Q: How does a small helical protein grip a surface made largely of strands and loops, where exposed hydrophobic side chains lie among charged and polar groups? That is the problem posed by this DUF6916 domain-containing protein from Alcanivoracaceae.

The target sequence, possibly a single domain, is: MSDLLTLAQAHAACGSTFVTRVRSTAGEVCVPLLLEQVTESPARSGYVQFALLFTAPAAQPLVQATFLLTHDTLGETPVFLVPVGQRGDLIEYEAVFSYPEPTEPAGT

The starting binder, a 70-residue minibinder, is: SIDEELMDLLDFFLEIQLRQIKNHRKFLIKKMEETDDEEEKIKYIKEFIDFIKELIEMMKRLIKDFFERN

A: It needs to cover the greasy patches while giving any polar group it buries a partner. Every structure and binding verdict here comes from computation, not experiment. Each trial is compared with the working design, the best so far.

Q: The first trial is R69A, in the binder's second helix. What does the arginine touch, and does it matter?

A: It hydrogen-bonds to target Y47 and rests against P100. Predicted affinity holds about level without it. Alanine makes no lasting contact, so those interactions seem dispensable.

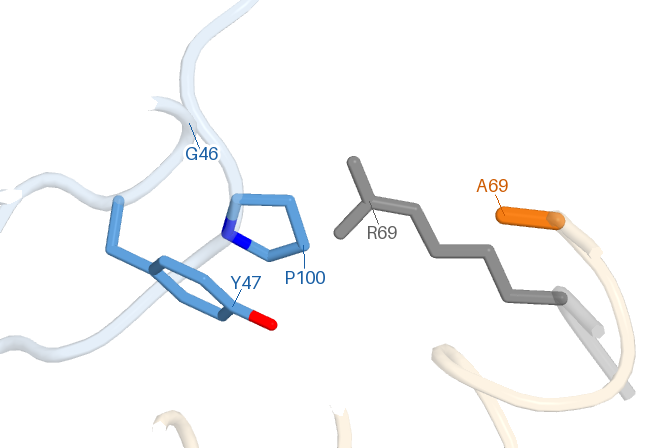
R69A near target G46, Y47 and P100, with the old side chain gray, the new one orange and target residues blue. Throughout, dashed lines are the polar contacts of just the one model drawn; the discussion ignores those that don't recur across predictions.

Q: What about N23D with F27L, in the first helix?

A: N23 touches target V84, while F27 covers P83, V84, G85 and I91. The pair is predicted to be severely damaging, leaving no reliable binding pose. Aspartate may be repelled by target E94, and leucine may cover too little, but their effects cannot be separated.

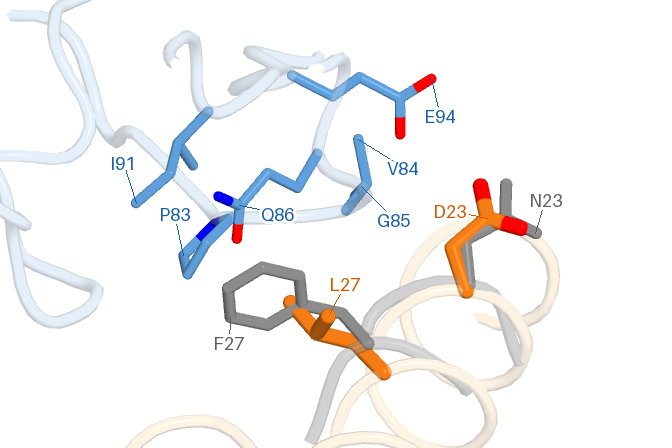
N23D and F27L, laid onto the earlier pose, near target V84, I91 and E94.

Q: And E47Y with F51W, in the second helix?

A: E47 touches target V63 and has a backbone hydrogen bond with Q64; F51 lies against Q64, F80 and V82. The variant ranks lower. Both replacements keep the same partners, so the contacts do not explain the loss.

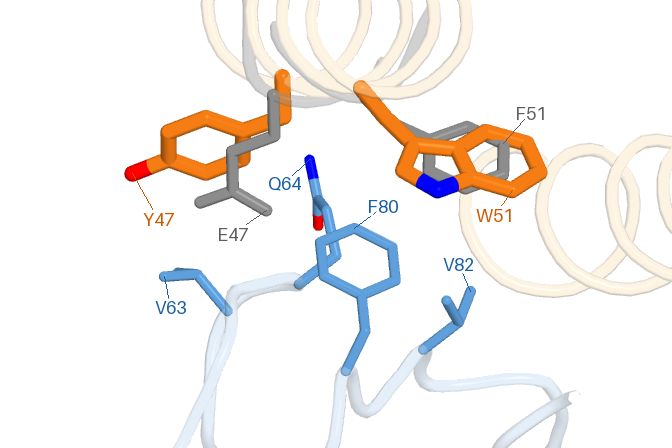
E47Y and F51W with target V63, Q64, F80 and V82.

Q: What happens with F12K?

A: F12, in the first helix, meets target R44, Y47 and Q49. The change is predicted to be tolerated. Lysine gives up that packing and puts a positive charge near R44, so the ring apparently contributes little.

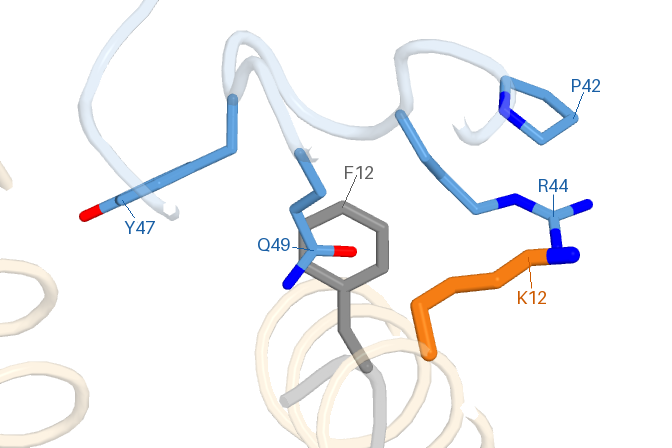
F12K beside target R44, Y47 and Q49.

Q: How does L55V fare?

A: L55, in the second helix, only grazes target F80. Shortening it is predicted to be harmless. Valine loses the contact, which was probably too marginal to matter.

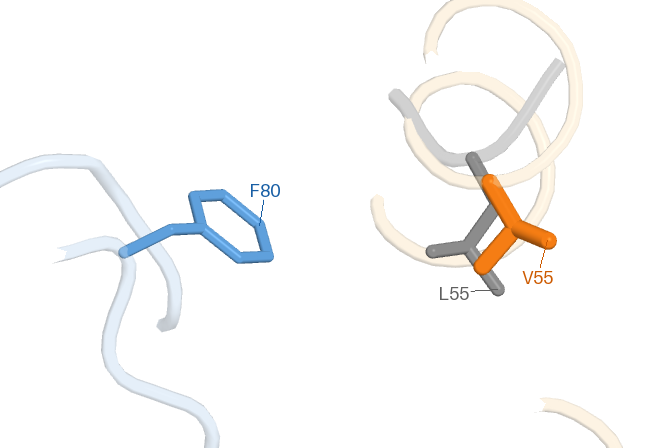
L55V near target F80.

Q: What does N23R do?

A: It replaces the asparagine touching target V84. Predicted affinity rises, and this becomes the working design. Arginine keeps the V84 contact and adds a salt bridge with E94. Its long stem and charged tip likely suit a spot where hydrophobic and acidic residues are neighbours.

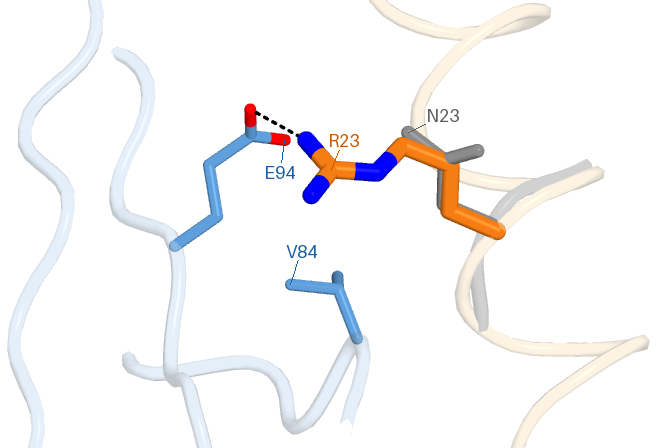
N23R with target V84 and E94.

Q: What about Q20I, one helical turn away?

A: Q20 rests on target V82 and hydrogen-bonds to E94. The variant comes out behind in the prediction. Isoleucine touches V82, E94 and V96 but cannot make that bond, suggesting that extra packing is a poor substitute for a polar partner to the glutamate.

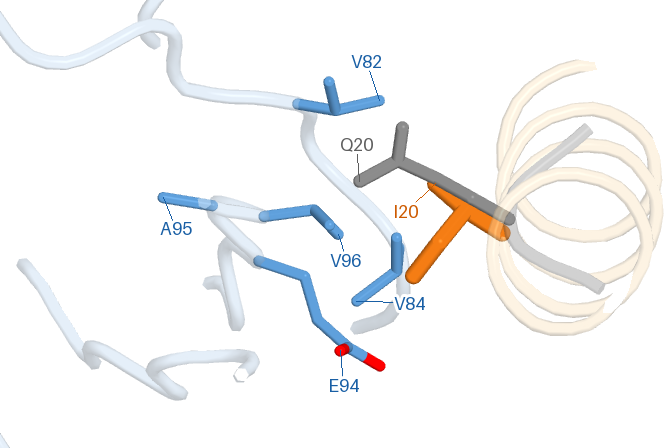
Q20I among target V82, E94 and V96.

Q: And H24M with K31T, in the same helix?

A: H24 contacts target Q64, V82 and P83, hydrogen-bonding to Q64 and the P83 backbone; K31 just brushes Q86. Predicted affinity falls sharply. Methionine keeps the packing but neither bond, and threonine has no stable contact. The lost bonds are the likelier cause, though neither change is tested alone.

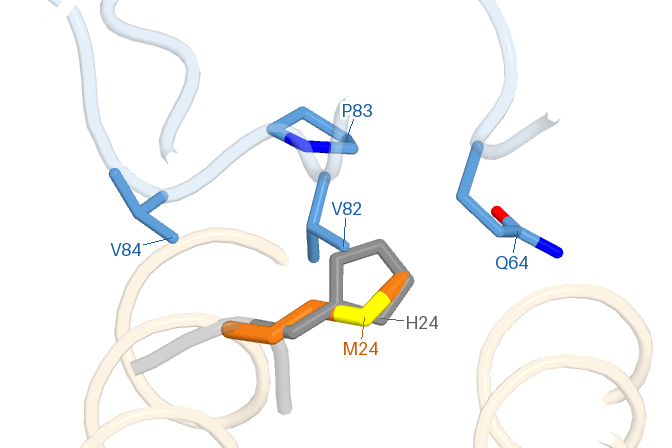
H24M with target Q64, V82 and P83.

Q: What comes of R19E with F27H?

A: R19, also in the first helix, forms a salt bridge with target E94, and F27 spans P83 to G85 and I91. The pair ranks far lower. Glutamate loses the bridge, while the smaller, more polar histidine misses I91. Either loss could be responsible.

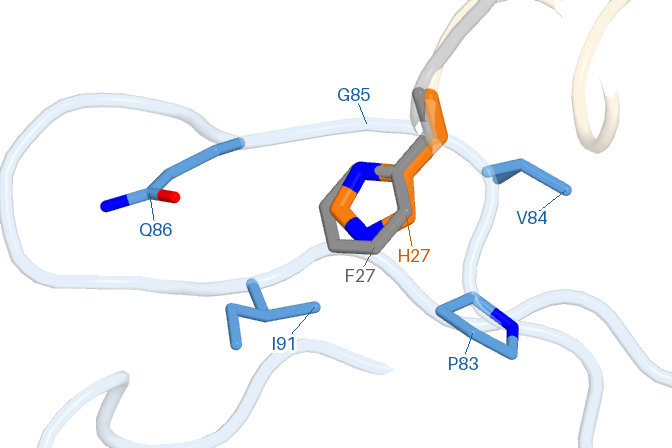
F27H against target P83, V84, G85 and I91.

Q: How about Q20M with R23Y?

A: Q20 and R23 touch target V82 and V84 respectively, and both bond to E94. The combination is predicted to be very harmful, and the binder finds no dependable pose. Removing two of E94's partners at once is a plausible reason.

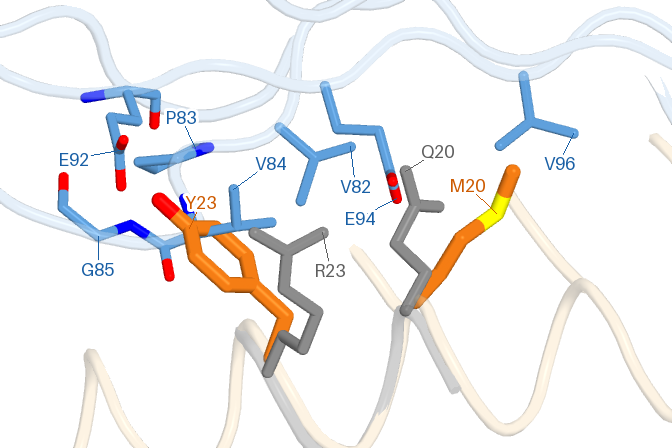
Q20M and R23Y, laid onto the earlier pose, near target V82, V84 and E94.

Q: And I16V with F27I?

A: I16, in the first helix, sits against target Q49 and V96, and F27 covers the patch around V84. This variant comes out far behind in the prediction, with its placement uncertain. Both side chains shrink and may leave gaps, but no contacts can be trusted to confirm that.

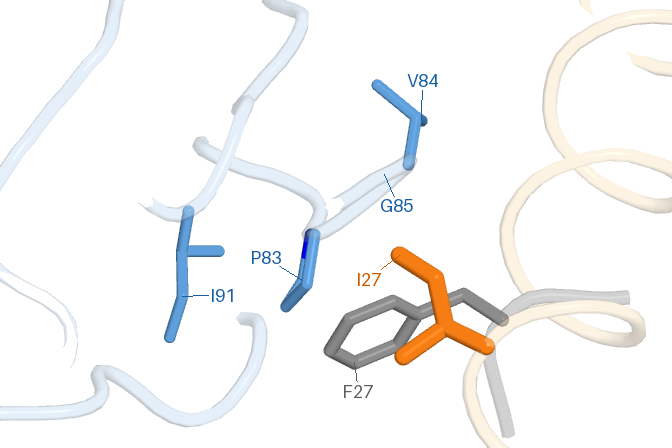
F27I near target P83, V84, G85 and I91.

Q: What about F12D with D65A, one in each helix?

A: In the working design, F12 touches target S41, R44, Y47 and Q49, while D65 skims Y47. The pair is predicted to be advantageous, and both changes are carried forward. D12 forms a salt bridge with R44, and A65 nestles against P100. Charge pairing and the new nonpolar contact could each help, so neither gets sole credit.

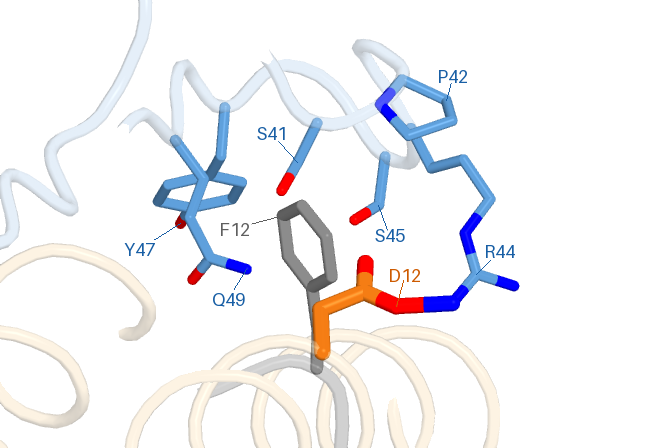
F12D with target R44, Y47 and Q49.

Q: What happens with F13M and F27M?

A: F13, in the first helix, touches target S98, and F27 still reaches from P83 to I91. Predicted affinity falls steeply. M13 keeps S98 and adds V96, but M27 loses I91. Flexible methionines may be poor stand-ins for broad, rigid rings.

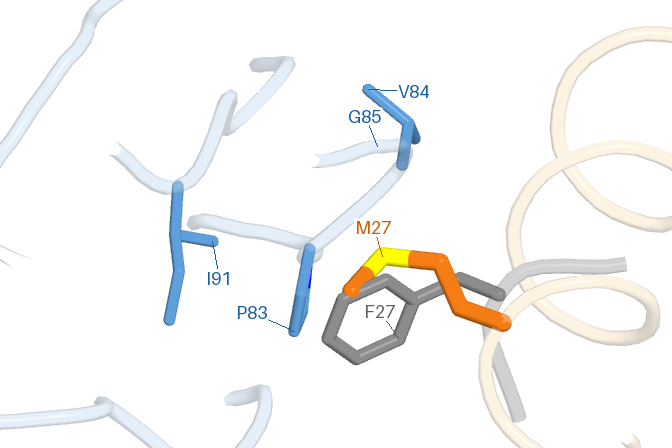
F27M beside target P83, V84, G85 and I91.

Q: And F27L with E47D?

A: F27 has its usual patch, and E47 meets target V63 and Q64. The variant ranks much lower. Leucine reaches only P83 and V84, aspartate keeps just the backbone bond with Q64, and binder M58 leaves target F80. Every variant replacing F27 has fared badly, which points to the ring, though each carries a second change.

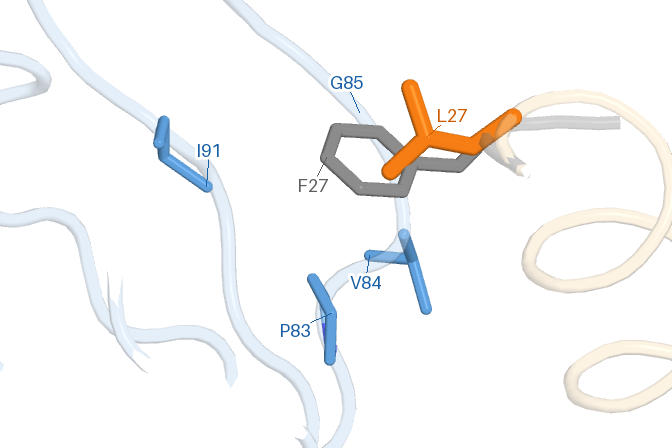
F27L near target P83, V84, G85 and I91.

Q: What does F66L do?

A: F66, in the second helix, has only a glancing contact with target Y47. The change is predicted to be harmful. Leucine makes no persistent contact, and binder Q20 loses a bond to the target's E94 backbone. The ring may help position the helices, but the contacts leave the cause unclear.

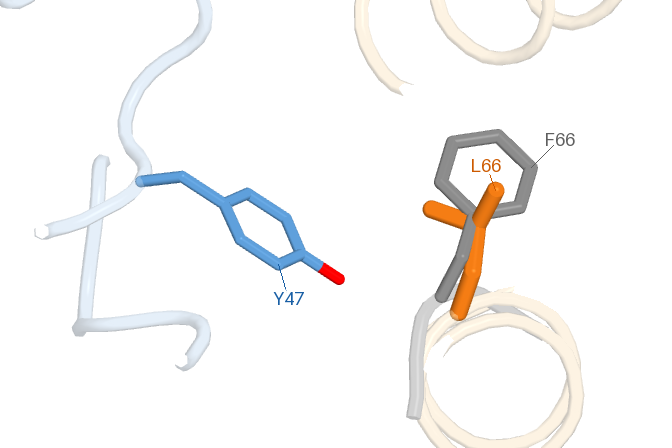
F66L near target Y47.

Q: How do Q17A and M58L fare together?

A: Q17, in the first helix, grazes target V96, and M58, in the second, leans on F80. The pair ranks about the same. Alanine loses its contact and leucine only brushes V96 and S98, so neither original contact looks essential.

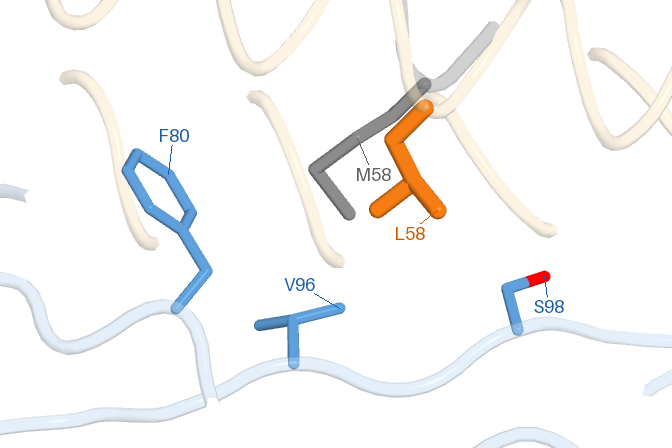
M58L with target F80, V96 and S98.

Q: What about F51Y with E54K?

A: F51 lies against target Q64, F80 and V82, and E54, a turn along, touches F80. The pair comes out ahead in the prediction and joins the working design. Both new residues keep the same partners, so the gain has no clear explanation. Lysine might interact favorably with the F80 ring, but that is conjecture.

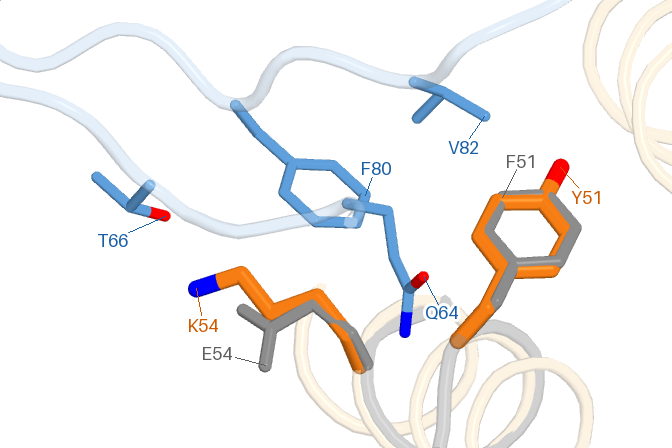
F51Y and E54K with target Q64, T66, F80 and V82.

Q: And Q17F with H24I?

A: Q17 skims target V96, while H24 touches V82 and P83 and bonds to the P83 backbone. Predicted affinity falls. F17 settles against V96, but I24 keeps only V82; binder Q20 also loses target V82, and F27 loses I91. As with methionine, the missing histidine bond is a suspect, though the bulky F17 could contribute.

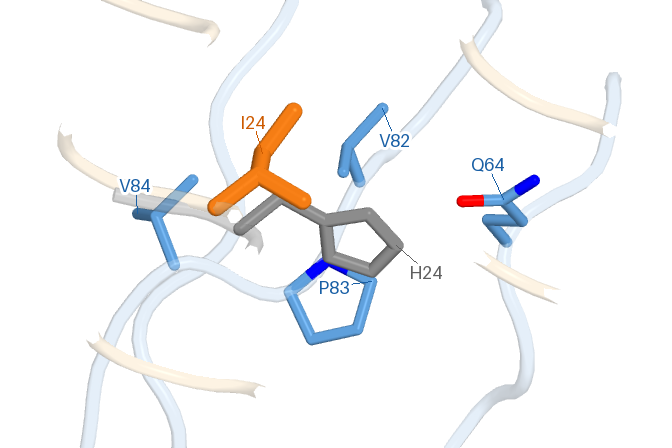
H24I near target Q64, V82 and P83.

Q: What comes of D12L with E47S?

A: D12 has a salt bridge and a hydrogen bond with target R44, plus a backbone bond with Q49; E47 meets V63 and Q64. The pair is predicted to be tolerated, and the working design stays as it is. Leucine lies along P42, A43 and R44, serine loses V63, and the backbone bonds with Q49 and Q64 survive. Packing may compensate for the salt bridge, which appears optional.

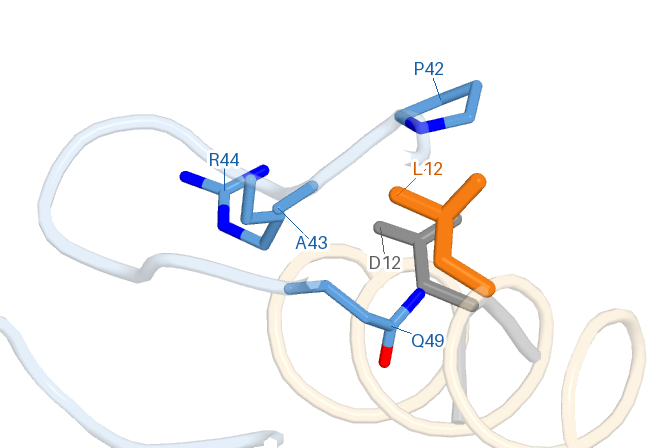
D12L with target P42, A43, R44 and Q49.

Q: Which design is best overall?

A: The one carrying F12D, N23R, F51Y, E54K and D65A. It ranks far higher than the start, and its interface is predicted with confidence.

Its sequence is: SIDEELMDLLDDFLEIQLRQIKRHRKFLIKKMEETDDEEEKIKYIKEFIDYIKKLIEMMKRLIKAFFERN

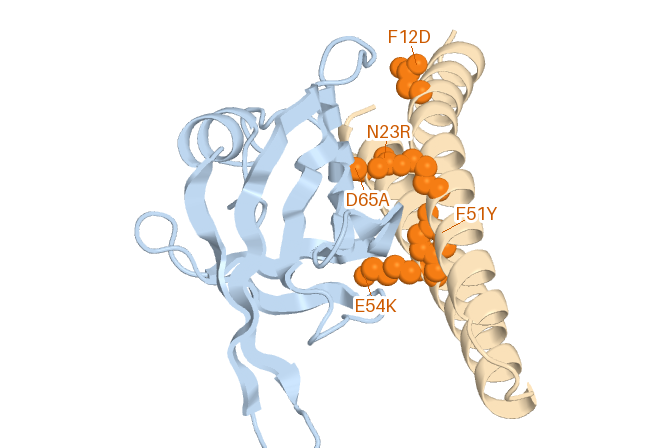
The final complex, target pale blue and binder pale orange, with side chains that differ from the start as orange spheres.

Q: So what does this target want from a binder?

A: The predictions favor a first helix that combines hydrophobic cover with well-placed hydrogen-bond donors. Around target E94, they favor glutamine at binder position 20 and arginine at 23, each supported by a single change, and probably arginine at 19. Paired changes suggest keeping H24 for the target's P83 backbone and F27 for the patch formed by P83, V84, G85 and I91. Binder F13 and I16 cover target S98 and V96, though their individual worth is unresolved.

On the second helix, the favored arrangement has Y51 and K54 against target F80, A65 beside P100, and phenylalanine retained at 66. Binder position 12 is permissive: aspartate pairs with target R44, but other side chains are tolerated. Positions 55, 58 and 69 also show some latitude.

The predictions argue against acidic or nonpolar replacements for the partners of target E94, smaller or more flexible residues at binder position 27, and trading a hydrogen bond at 20 or 24 for hydrophobic packing alone.